# A minibinder against the helices and strands of UPS2

A tryptophan on one helix of the target marked an edge of this site, with the binder's second and third helices gathered around its ring. The target was protein UPS2 from the Colletotrichum orbiculare species complex, and the binder was a 63-residue minibinder. All structures and effects on binding were computed, not measured.

Target sequence: MKVFSNAVTFNYSWEEVSTANWRKYCPWNDKATHVIAVDTLARNVDAATGILRTERLITCKQSAPEWMKTIMGPGMETSQVFETSYVDPKNKTVTMVSQNITWCNLVTCRETVIYKPIGANQTEFVQDAQITALCGGWQKIRNSIEDTLVKRFRENAVKGKEGFETVLAMSRRVFAEEREREQRMRQGMAA

Starting binder: GSRDRDNMTPSEREAERTDRRILELLRLLRENPDRGSAEYRRLMRELFAATLRYIVLAFFKFF

That tryptophan was the target's Trp67. The binder's third helix also lay against target Trp103 and the helix bearing Ile145 and Arg152, and its tail reached the target's strands. Each candidate was compared with the parent, the best design up to that point. Mutated positions are always the binder's, and the residues they touch are the target's.

## The third helix and the tail

The first candidate had valine in place of Thr51 and proline in place of Lys61. Thr51 had rested against Trp67, while Lys61 had touched His34 and hydrogen-bonded to it through the backbone. The pair was predicted to be beneficial and became the parent. Val51 stayed on Trp67, and Pro61 lay against Ser79, Gln80 and Val81. The binder's Phe62 left Tyr25, Ile58 and Cys60 for Ser98 and Gln99, and its Phe59 gained a backbone hydrogen bond to Trp103. Proline may have steadied a new tail arrangement, and valine may have suited the indole, but neither was tested alone.

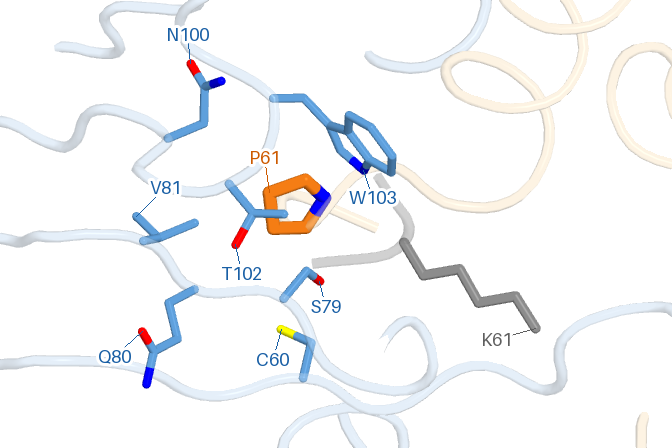
Proline (orange, new) in place of Lys61 (gray, old) near target Ser79, Gln80 and Val81 (blue), with the old binder laid onto the new pose. These views use one predicted model apiece and draw its polar contacts as dashes; the text follows the consensus of the predictions, so the two can differ.

Next came glutamate in place of Arg53 and asparagine in place of Leu57. The arginine had hydrogen-bonded to Ser144 and Thr148; the leucine had touched Thr148, with its backbone bonded to Arg152. The prediction was strongly deleterious, and no reliable pose emerged. Reversing a charge while removing a nonpolar contact may have loosened the hold on this target helix.

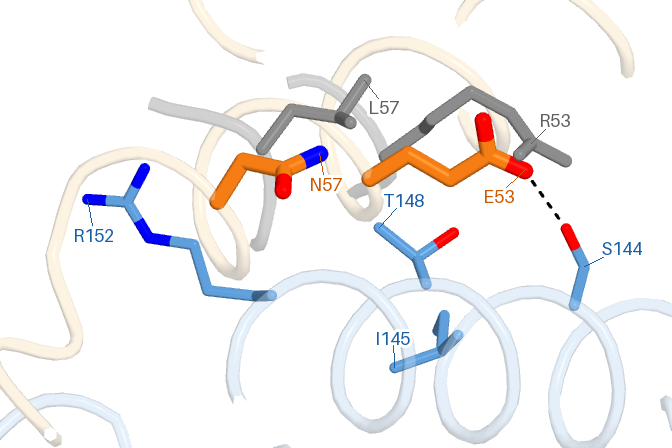
Glutamate in place of Arg53 and asparagine in place of Leu57, with target Ser144, Thr148 and Arg152.

Arginine in place of Leu57 was then combined with lysine in place of Phe59. Besides the leucine's contacts with Thr148 and Arg152, this involved the phenylalanine's packing against Gln62, Ser63, Ala64, Met68, Met76 and Glu77. These mutations were predicted to be severely deleterious, leaving the binder's placement uncertain. A positive charge near Arg152, or one among the methionines, could have been costly.

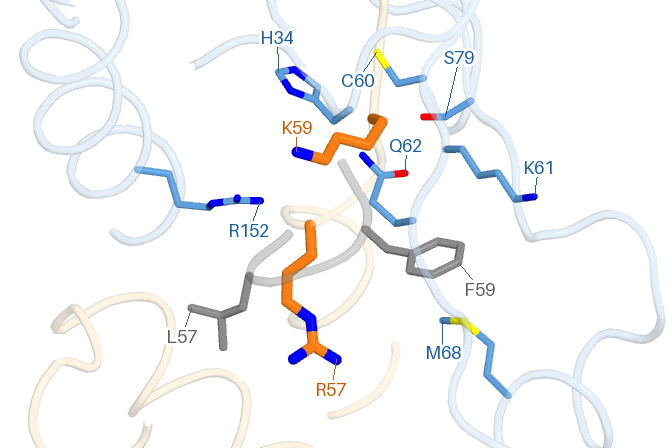
Arginine in place of Leu57 and lysine in place of Phe59, laid onto the parent's pose near target Gln62, Met68 and Arg152.

Another candidate carried valine in place of Arg53, the partner of Ser144 and Thr148, and tyrosine in place of Phe63, which in the parent lay on Arg152, Phe153 and Asn156. It was predicted to be deleterious. Val53 only grazed Ser144. Tyr63 kept Phe153 and Asn156 and made backbone hydrogen bonds to His34 and Asn156. The binder's Phe60 gained a backbone bond to Arg152, but its Phe59 lost the one to Trp103. The new bonds perhaps failed to repay the lost ones.

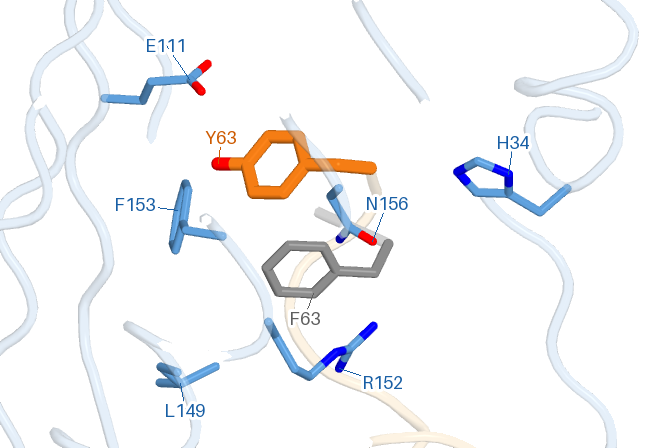
Tyrosine in place of Phe63, with target His34, Arg152, Phe153 and Asn156.

Arginine in place of Ile55 accompanied isoleucine in place of Phe63. Ile55 had leaned on Trp103, and Phe63 on Arg152, Phe153 and Asn156. A strongly deleterious effect was predicted, and the complex could not be modelled with confidence. Either a charge crowded against Trp103 or the loss of the terminal ring might have been responsible.

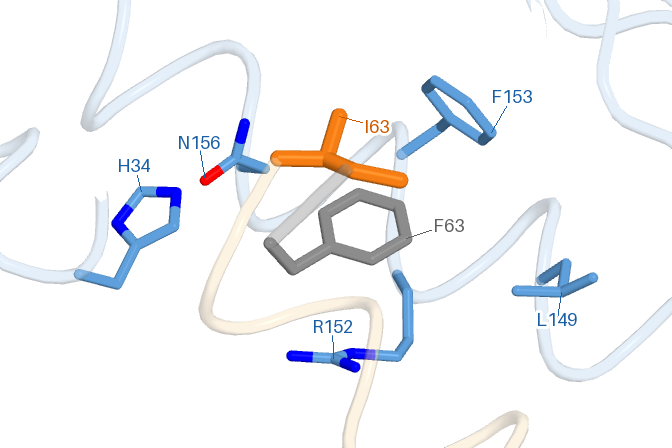
Isoleucine in place of Phe63, laid onto the parent's pose near target Arg152, Phe153 and Asn156.

Tyrosine in place of Phe62 was tried alone. That ring had sat among Val81, Ser98, Gln99, Asn100, Cys109, Glu111 and Phe153. The mutation was predicted to be neutral, so the parent stood. Tyrosine kept all those neighbors and added hydrogen bonds to Ser98 and to the backbones of Ser98, Gln99 and Cys109. These may only have repaid the cost of taking a hydroxyl out of water.

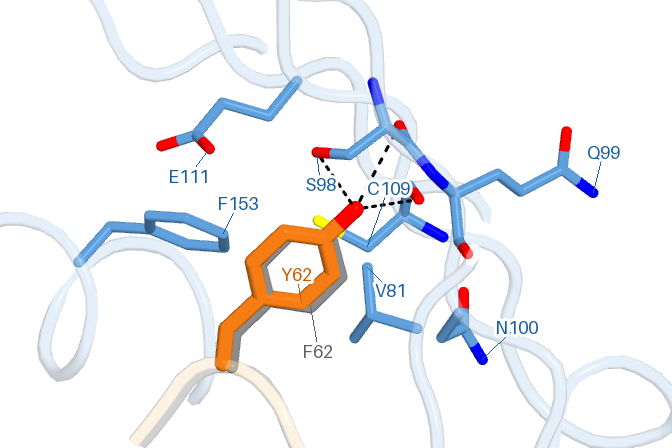
Tyrosine in place of Phe62, among target Val81, Ser98, Gln99, Cys109 and Phe153.

## Around the target's tryptophans and strands

Asparagine in place of Asp19, which had hydrogen-bonded to Trp67, was paired with methionine in place of Leu57, the neighbor of Thr148 and Arg152. Together they were predicted to be deleterious. Both new residues kept the old contacts, although the binder's Phe59 lost its backbone bond to Trp103. The contacts at the mutated positions did not explain the result.

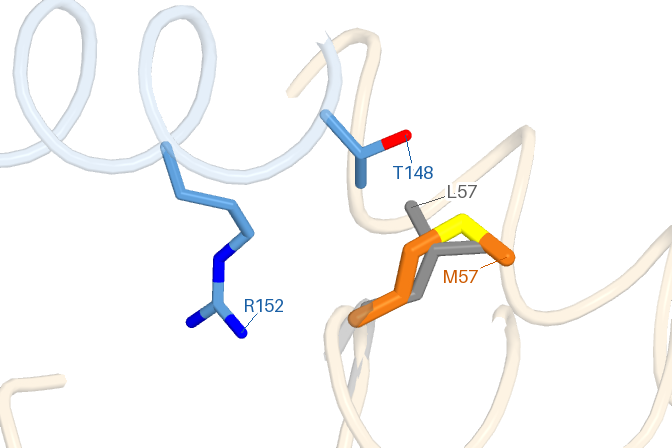
Methionine in place of Leu57, beside target Thr148 and Arg152.

Histidine in place of Phe59 followed. The phenyl ring had occupied the space by Gln62, Ala64, Met68 and Met76, and the residue's backbone had bonded to Trp103. This mutation was predicted to be beneficial and was carried forward. His59 retained those contacts, gave up Ser63 and Glu77, and added hydrogen bonds to Trp103 and the Met76 backbone. In the binder's tail, Phe60 gained a backbone bond to Gln62, and Pro61 reached Asn100 and Thr102. Imidazole probably suited the spot because it packs as a flat ring while also satisfying polar partners.

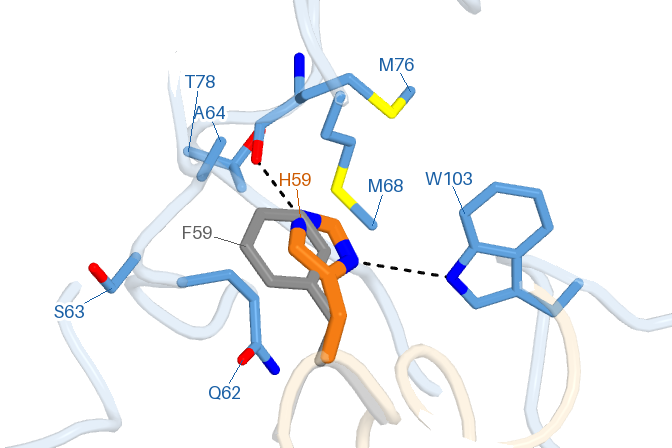
Histidine in place of Phe59, with target Gln62, Met68, Met76 and Trp103.

The next candidate had glutamine in place of Phe60 and glycine in place of Phe63. Phe60 had nestled among Asn100, Trp103, Val107, Cys109 and Leu149, while Phe63 had covered Arg152, Phe153 and Asn156. The predicted effect was heavily deleterious, with no dependable binding arrangement. Removing both rings likely cost much of the tail's hydrophobic burial.

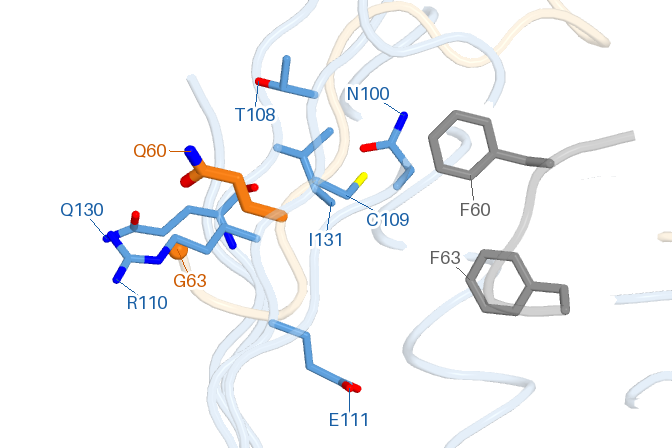
Glutamine in place of Phe60 and glycine in place of Phe63, laid onto the parent's pose near target Asn100, Cys109 and Glu111.

Tyrosine in place of Phe62 returned, now with methionine in place of Val56. Phe62 still sat by Val81, Cys109 and Phe153; Val56 had touched Ile145, Thr148 and Leu149 and bonded to Arg152 through its backbone. The combination was predicted to be neutral and was not kept. Tyr62 formed the same hydrogen bonds as before. Met56 extended to Val107, but the binder's Leu52 lost Ile145, suggesting that packing had been traded rather than added.

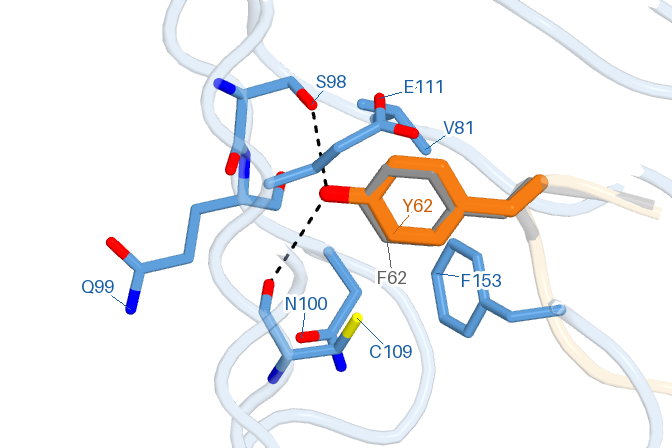
Tyrosine in place of Phe62, with target Ser98, Gln99, Asn100 and Cys109.

## From the rim to the center

At the start of the binder's second helix, asparagine was put in place of Ser11. The serine had touched Arg152 and bonded to Glu155 through both side chain and backbone. The prediction was neutral, and the parent was retained. Asn11 kept only a hydrogen bond to Glu155, so the other contacts probably contributed little.

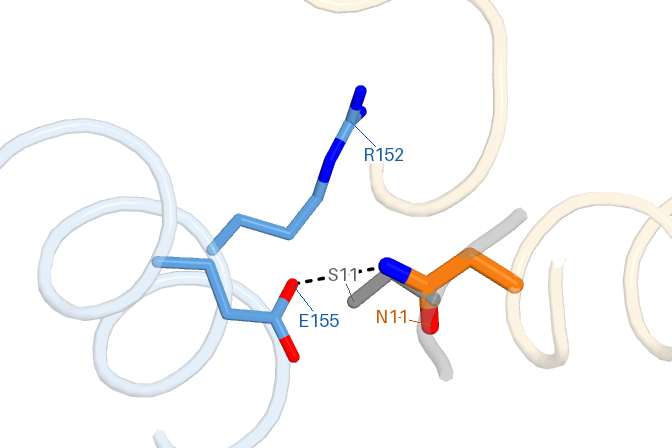
Asparagine in place of Ser11, near target Arg152 and Glu155.

Asparagine in place of Thr9 came with tyrosine in place of Leu26. Thr9 had just brushed Glu155 and Lys159, whereas Leu26 had pressed against Trp67. This candidate was predicted to be strongly deleterious and yielded no trustworthy pose. A bulky ring may have crowded Trp67, though the threonine could also have mattered by capping the second helix.

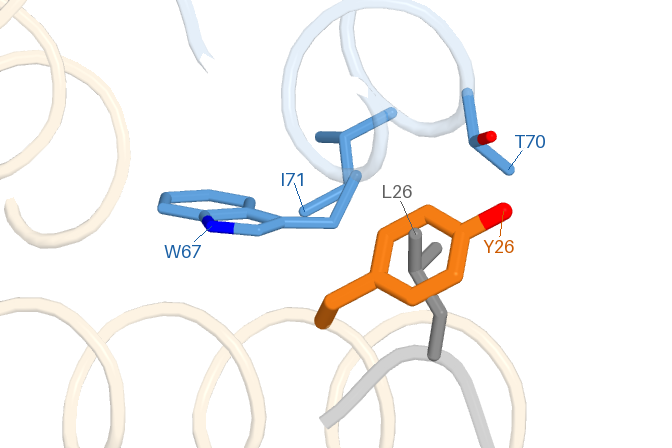
Tyrosine in place of Leu26, beside target Trp67, Thr70 and Ile71.

Glycine in place of His59 removed the ring that had lain by Met68 and Met76 and bonded to Trp103. The effect was predicted to be severely deleterious. The binder adopted a different pose, in which Gly59 scarcely reached Thr148. Read alongside the phenylalanine, histidine and lysine variants, this suggested that a ring here helped fix the binding mode, although glycine may also have weakened the helix.

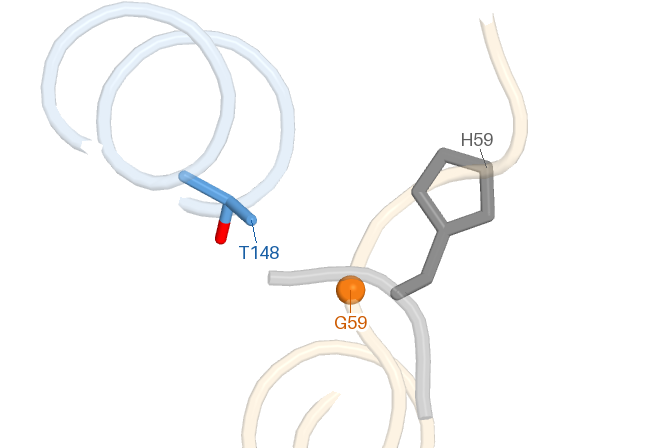
Glycine in place of His59 near target Thr148, with the old binder laid onto the new pose.

Leucine in place of Ile22, another neighbor of Trp67, was joined by phenylalanine in place of Arg53, which had bonded to Ser144. The outcome was predicted to be strongly deleterious, and the pose was unresolved. Phenylalanine could not supply that hydrogen bond, but altered packing around Trp67 may have contributed too.

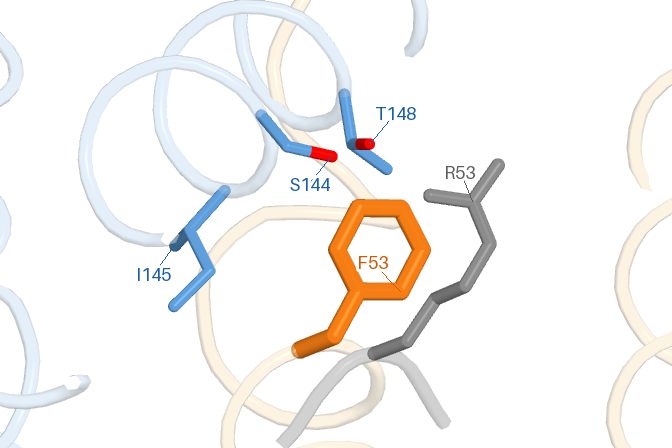
Phenylalanine in place of Arg53, laid onto the parent's pose near target Ser144, Ile145 and Thr148.

Glutamate in place of Ile55 was tested with leucine in place of Phe63, altering the contact with Trp103 and the one with Arg152, Phe153 and Asn156. A large deleterious effect was predicted, without a credible pose. As with the earlier pair at these positions, a charge had replaced a nonpolar contact and an aliphatic group had replaced a ring, so the causes could not be separated.

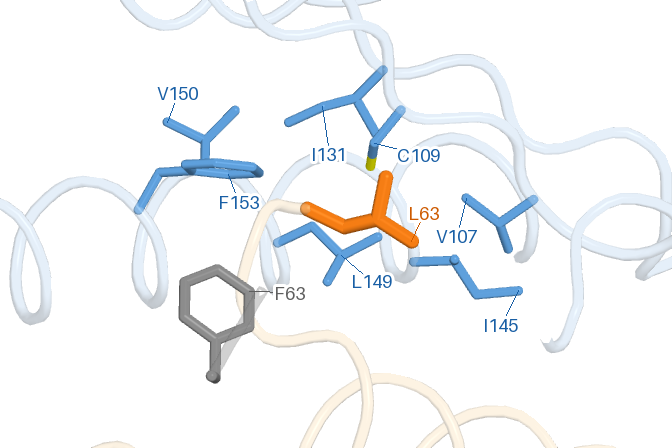
Leucine in place of Phe63, laid onto the parent's pose near target Leu149, Val150 and Phe153.

## The whole interface

The best design had valine in place of Thr51, histidine in place of Phe59 and proline in place of Lys61. It was predicted to bind far better than the starting binder, with a confidently modelled interface.

Final binder: GSRDRDNMTPSEREAERTDRRILELLRLLRENPDRGSAEYRRLMRELFAAVLRYIVLAHFPFF

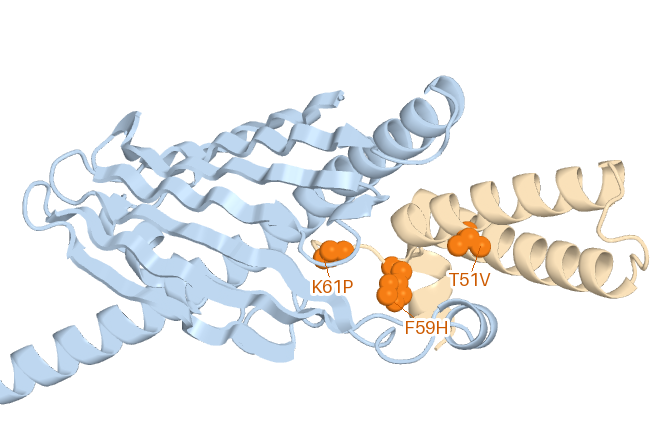
The final complex, with the target pale blue, the binder pale orange and the side chains that differ from the start as orange spheres.

The predictions favored a nonpolar cradle for target Trp67, formed by binder Ile22, Leu23, Leu26, Val51 and Tyr54, with Asp19 as a hydrogen-bond partner. Along the third helix, they favored arginine at 53 facing Ser144 and aliphatic side chains at 55 to 57 against Trp103, Thr148 and Leu149. Position 59 gave the clearest evidence, preferring a ring able to hydrogen-bond. The favored tail had proline at 61 and aromatic rings at 60, 62 and 63, with phenylalanine and tyrosine about equal at 62.

The predictions argued against glycine at 59. Charges at 55, 57 or 59, loss of Arg53, tyrosine at 26 and removal of the tail's rings also looked best avoided, although those changes were tested only in pairs. Extra hydrogen bonds did not by themselves ensure better predicted binding.